# Reading a nanobody interface with a sigma-70 region 4 domain-containing protein

Target, an RNA polymerase sigma-70 region 4 domain-containing protein from Actinomycetes: MKEYTVTATRVHGLWELDVPGVGVTQSTTAGGAEEMVRDYLDCLGVAEADTAPIAIVWHIAPEIDARIIEAREDAAKAAELQAQASRINRETVVLLKERGMTGRDIAAVLGISEQRVSQLSKAA

Starting nanobody (VHH): QVQLQESGGGLVQAGGSLRLSCAASGRTDSIYSMGWFRKAPGKEREFVAAISYIFDRIYYADSVKGRFAFSRDNAKNTVYLQMNSLKPEDTAVYYCVALRGNAIVPKTPKLYAYWGQGTQVTVSS

This is the structural model for those sequences.
């Protein structure tokens, strides 16, 4: 199945939608861009116009684009670090239970809720 | 309602250059894109280059990038295609095309409403 990576550039208050190998169309809104690409493919007789994966890469201005990317990357790193902390806490709950600690005391030591300790114990 | 007239075709040695012109006349007030297609014997019509007047941007086929340069006059009624470093594979009839209304630049011929008569470009080896 062919995938289309569409470059959407804001130009003169419109979105220029560059579909590689196919041509250029437009949208008045960012939210409507995918539909405009599918309609364009359909008008040109592309058989999988309604099912092909469409990925849109947005360009507004280099500085703005860079800020959007930075925030997205920081959010992804924060999610990874939170997942790591959860893994460490799960392992620690196991170790503390082996030492005979109650769920109440484990929660206090780790600075998490008793409900969270219970959840981490069951997933182990 | 719109007439497109190409000129500048001819015979040239490989490595040589030609400049094509296309003049638009008639109801030109809503032409929002103009461009060039070419047809070689036994092949389908192939996109070469086009401009969107709404986005003020020029688009090239990969096969001609770096060798061909598209331009227009200040009045936007005439477009040019400077063809450099010509190869035998560039031999074709070159057609000027135009699309009225929307700022769409199709890279296939289906949606273009206006076509010139064509001008022959022959590149000898």

The site combines a strand surface (V11, L14, E16 and V22 through Q26) with a helix carrying Y40, C43 and L44. The nanobody's CDR2 lies on the strands, while CDR3 pairs with the backbone of V22 and V24 and reaches the helix. Numbering is sequential along each chain, with no antibody scheme; here, residues numbered below 50 are the target's and those above are the nanobody's.

All structures and binding effects here are computed predictions, and none comes from a lab experiment. Each mutant is built on and compared with the parent, the best design up to that point.

## L111S

L111 in CDR3 rests against L44 on the target helix. With serine there, the mutant is a much poorer predicted binder, and the model cannot place it reliably. A small polar side chain probably leaves L44 without its hydrophobic partner.

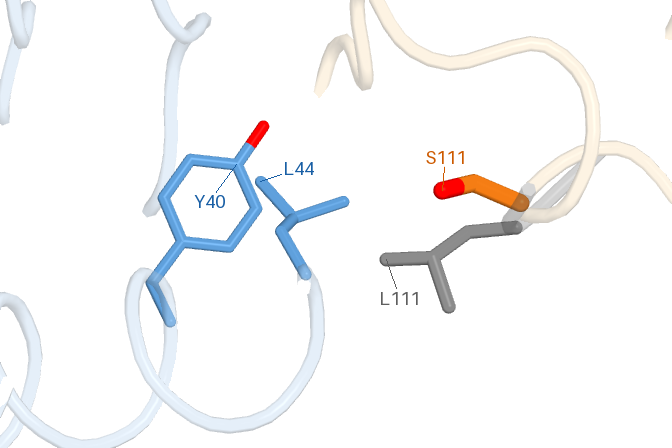
L111S overlaid on the parent pose near Y40 and L44, with the old side chain gray, the new one orange and target residues blue. The close-ups each come from a single predicted structure, whose polar contacts are dashed; some don't hold up in repeat predictions, and the text doesn't count them.

## F55N

F55 in CDR2 sits among the target's V11, L14, W15, E16 and Q26. The asparagine mutant is far less likely to bind, by the model, and has no dependable pose. An amide presumably makes a poor cover for the greasy V11/L14 patch.

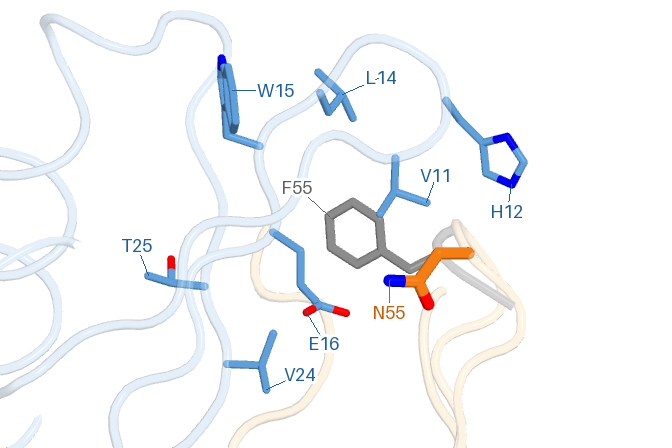
F55N overlaid on the parent pose, near V11, L14, W15 and E16.

## R57Y

R57, also in CDR2, lies against the target's E16 and forms a salt bridge with it. Tyrosine gives a much poorer predicted binder with an uncertain placement. Losing the positive charge beside E16 is the likely cause.

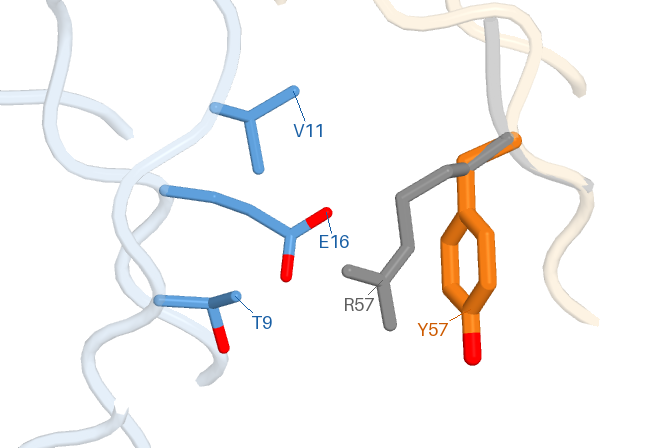
R57Y overlaid on the parent pose, near T9, V11 and E16.

## F55Y

This swap adds just a hydroxyl to the ring that contacts V11, L14 and their neighbors. By the model, the mutant is far less likely to bind. No convincing complex emerges, perhaps because the hydroxyl crowds the patch or is buried without a partner.

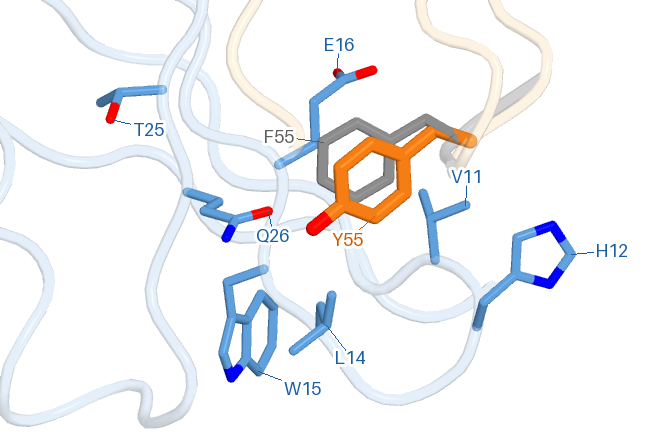
F55Y overlaid on the parent pose, near V11, L14, E16 and Q26.

## I104M

I104 in CDR3 leans on the target's Y40. The methionine mutant is about as good a predicted binder as the parent, and is not kept. M104 touches both T25 and Y40, and A103 settles against Q26, but K110 loses its hydrogen bond to the C43 backbone. These changes may simply cancel.

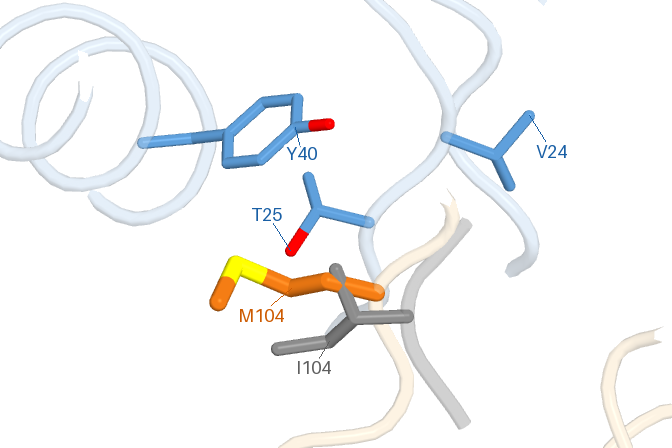
I104M with target residues V24, T25 and Y40.

## R57L

Leucine replaces the arginine that pairs with E16. The result is a far poorer predicted binder, with no trustworthy pose. Leucine can mimic arginine's hydrocarbon stem but offers a carboxylate nothing, which suggests that packing alone is insufficient here.

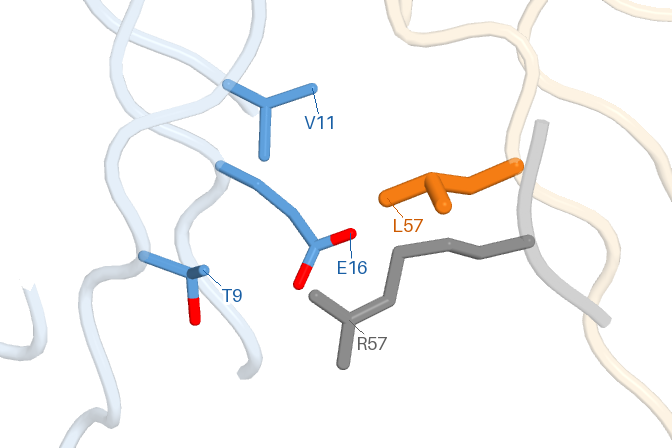
R57L near target residues T9, V11 and E16.

## L111Y

The leucine touching the target's L44 becomes a large aromatic. This mutant is much less likely to bind, by the model, and its position is unresolved. Since serine also fares badly, the spot seems to need a nonpolar side chain of about leucine's size and shape.

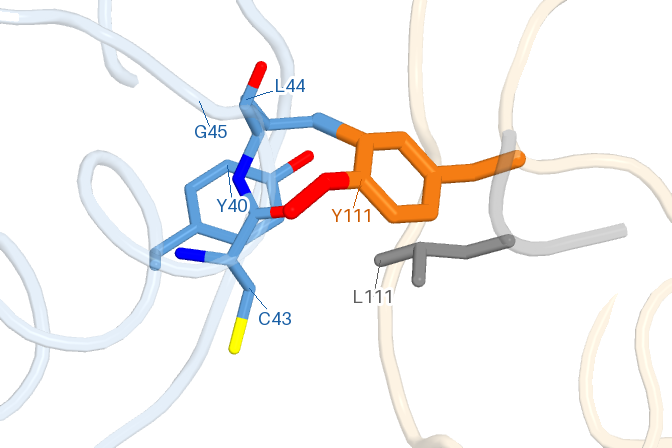
L111Y near target residues Y40, C43, L44 and G45.

## K107T

K107 in CDR3 lies along the target's V22 and G23, with a backbone-to-backbone hydrogen bond to V22. Threonine makes a poorer predicted binder, without a reliable pose. It could form the same backbone bond in principle, so the trouble may be a side chain too short to cover the strand.

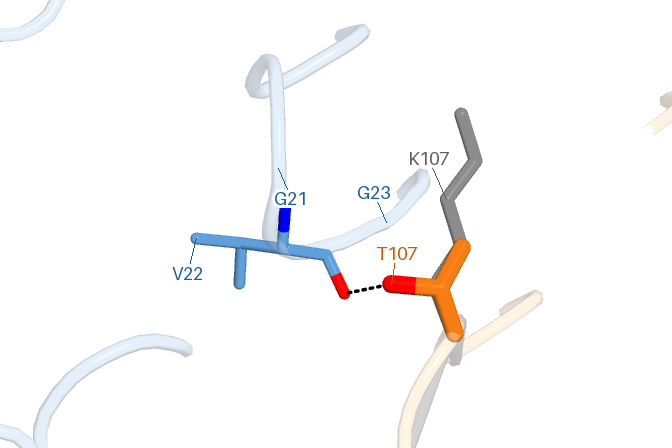
K107T near target residues G21, V22 and G23.

## A103K

A103 in CDR3 only grazes the target's Q26. The lysine mutant is a better predicted binder and becomes the parent.

K103 itself still just brushes Q26. Elsewhere, K107 gains a salt bridge with D18, and K110 moves its hydrogen bond from the backbone of C43 to that of L44. The benefit may come from a small shift of the loop or from added positive charge near an acidic surface; the contacts at 103 do not explain it.

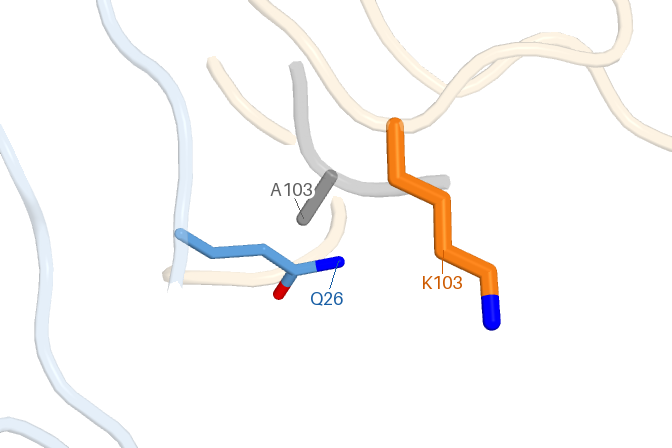
A103K beside target residue Q26.

## F55V

Valine keeps position 55 hydrophobic, in place of the ring over V11 and L14. The mutant is a far poorer predicted binder, and the model settles on no clear pose. Short and branched next to the backbone, valine probably cannot reach far enough into the patch.

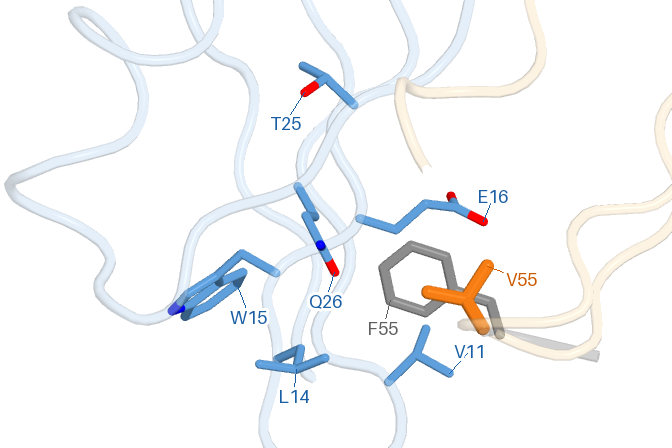
F55V overlaid on the parent pose, near V11, L14, E16 and Q26.

## R57K/Y59K

In this parent, R57 touches V11 and bridges to E16, while its CDR2 neighbor Y59 hydrogen-bonds to E16 and lies against E16 and V24. With lysine at both positions, the mutant is much less likely to bind, by the model, and cannot be placed with confidence. Positive charge alone is apparently not enough, although the loss could come from either swap or both.

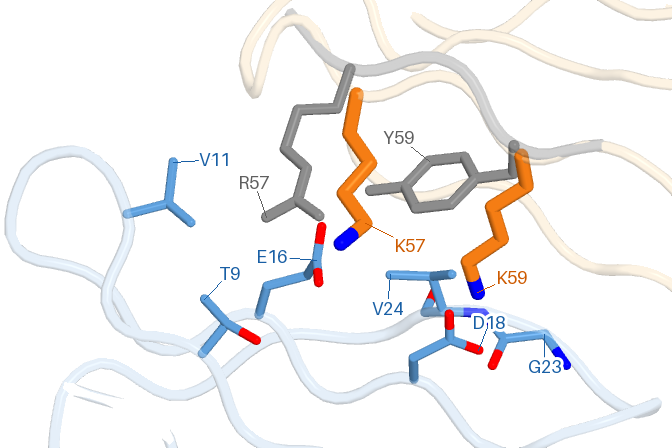
R57K/Y59K overlaid on the parent pose, near V11, E16, D18 and V24.

## V105Y/T108I

In CDR3, V105 sits against the target's V24 and pairs with its backbone, while T108 lightly touches G21, V22 and L44. The double mutant is a much poorer predicted binder and has no credible pose. Extra bulk may push the loop off the strand, but neither swap is tested alone.

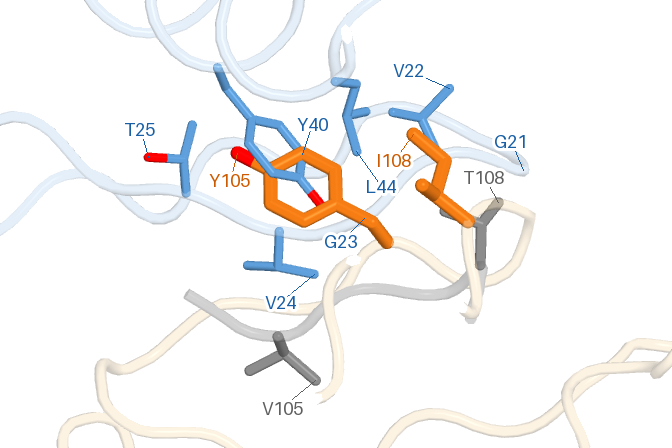
V105Y/T108I overlaid on the parent pose, near V22, V24, Y40 and L44.

## R57G

Glycine removes the side chain that contacts V11 and E16. By the model, this mutant is far less likely to bind, and its placement is doubtful. As with tyrosine and leucine, the E16 salt bridge becomes impossible, and glycine may loosen CDR2 as well.

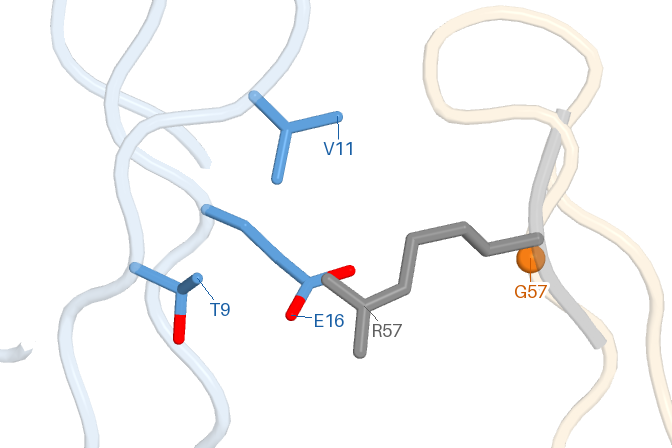
R57G near target residues T9, V11 and E16.

## I104G/K107F

I104 now touches T25 and Y40. K107 runs along V22 and G23, bonds to the V22 backbone and forms a salt bridge with D18. Swapping both gives a better predicted binder, which takes over as parent.

F107 gives up the salt bridge but keeps the backbone bond and spreads across G21, V22, G23 and V24. G104 only skims V24 through Q26. N102 gains a hydrogen bond to Q26 and the V105 backbone gains one to Y40, while K110 loses its bond to L44 and L111 its contact with Y40.

Target glycines leave a flat surface that plausibly suits a ring, and G104 may let the loop settle. The credit cannot be divided between the swaps.

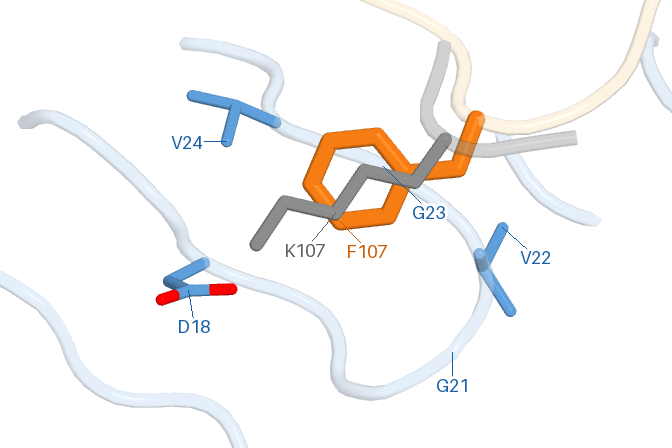
K107F with target residues D18 and G21 through V24.

## F55K/F107E

Both phenylalanines become charged: F55 on the V11/L14 patch and F107 over G21 through V24. This is a far poorer predicted binder, with no reliable complex. Either swap could be responsible, since each puts a charge on a largely nonpolar surface, and E107 may also be repelled by the target's D18.

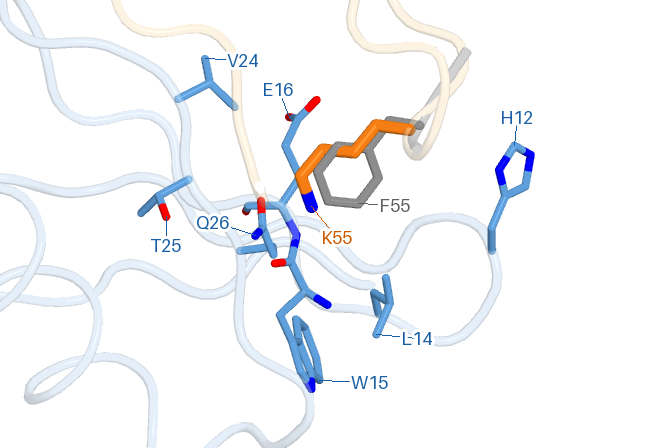
F55K overlaid on the parent pose, near L14, W15, E16 and Q26.

## F107R/L111M

F107 covers G21 through V24, and L111 touches L44. The mutant is much less likely to bind, by the model.

R107 keeps the V22 backbone bond but covers only V22 and G23. M111 touches C43 and L44, and the V105 backbone loses its bond to Y40. Reduced strand coverage may contribute, but lysine worked with a similar footprint earlier, so methionine could matter as much.

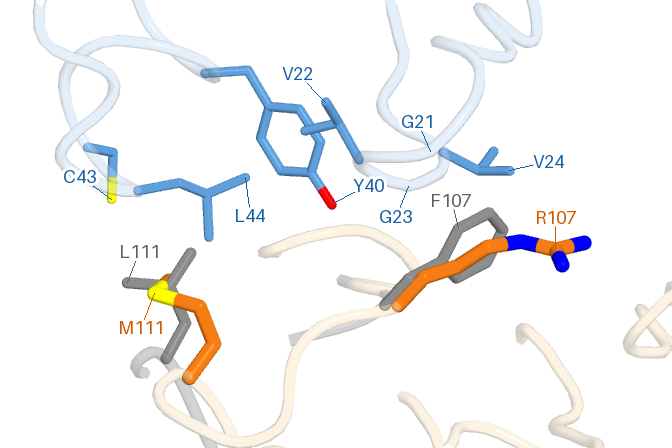
F107R/L111M with target residues G21 through V24, Y40, C43 and L44.

## F55L

Leucine replaces the ring that contacts V11, L14, W15, E16 and Q26. The mutant is a better predicted binder and is carried forward.

L55 keeps all of those neighbors except W15. I54 now rests on Q26, K103 forms a salt bridge with D39, and P106 meets L44, while N102 loses a hydrogen bond to Q26. Leucine is nonpolar, longer than valine and smaller than phenylalanine, so it may fill the patch while letting both loops seat better.

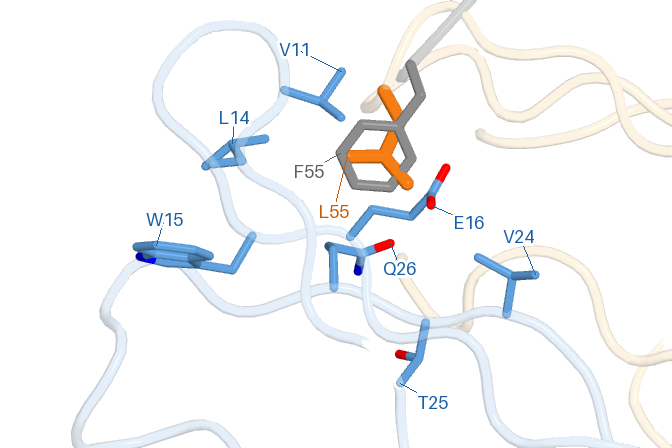
F55L with target residues V11, L14, E16 and Q26.

## L55S

Serine replaces the leucine lying on V11, L14, E16 and Q26. By the model, the mutant is far less likely to bind.

S55 touches V11 and hydrogen-bonds to E16, and N102 regains its bond to Q26. However, the contacts of I54 with Q26 and Y59 with E16 disappear, along with the K103–D39 salt bridge. The new hydrogen bonds apparently cannot make up for the lost packing.

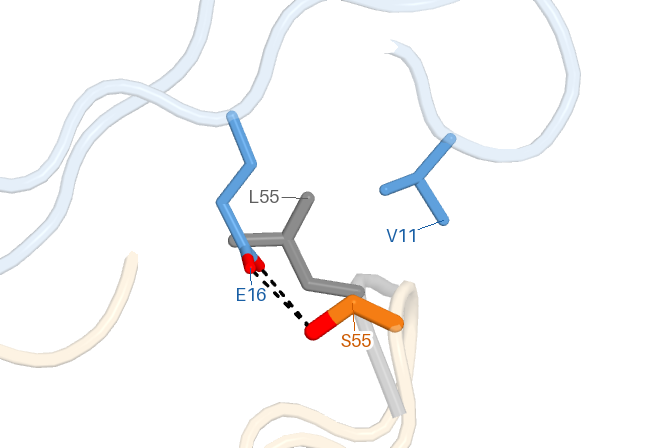
L55S near V11 and E16, with the parent overlaid on the mutant's pose.

## The resulting nanobody

The best design carries F55L/A103K/I104G/K107F: QVQLQESGGGLVQAGGSLRLSCAASGRTDSIYSMGWFRKAPGKEREFVAAISYILDRIYYADSVKGRFAFSRDNAKNTVYLQMNSLKPEDTAVYYCVALRGNKGVPFTPKLYAYWGQGTQVTVSS

It is a far better predicted binder than the starting nanobody, although the model is only moderately sure of its interface.

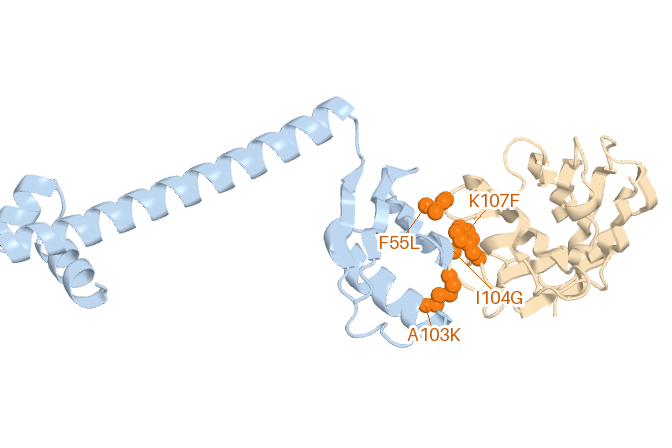
The final complex, with the target pale blue, the nanobody pale orange and side chains that differ from the start as orange spheres.

## What this target wants

In CDR2, the predictions favor a medium-sized hydrophobic side chain at 55 for the target's V11/L14 patch. Leucine does best and phenylalanine is workable, while valine and polar replacements, even tyrosine, do badly. They also favor keeping R57 and Y59 around E16; every mutant that replaces R57 is a much poorer predicted binder.

In CDR3, the favored arrangement pairs the backbones of 105 and 107 with the target's V24 and V22, and lays F107 across G21 through V24, a gain seen only together with G104. Position 104 looks tolerant, and K103 can reach D39. At the helix, the predictions favor L111 against L44, supported by P106 and K110.

The things to avoid, by the model, are polar or charged groups on the V11/L14 patch, loss of the arginine at E16, threonine at 107, and a much smaller or larger residue at 111. Added bulk at 105 and 108 and charged replacements for F107 also look risky, though that evidence comes only from paired swaps.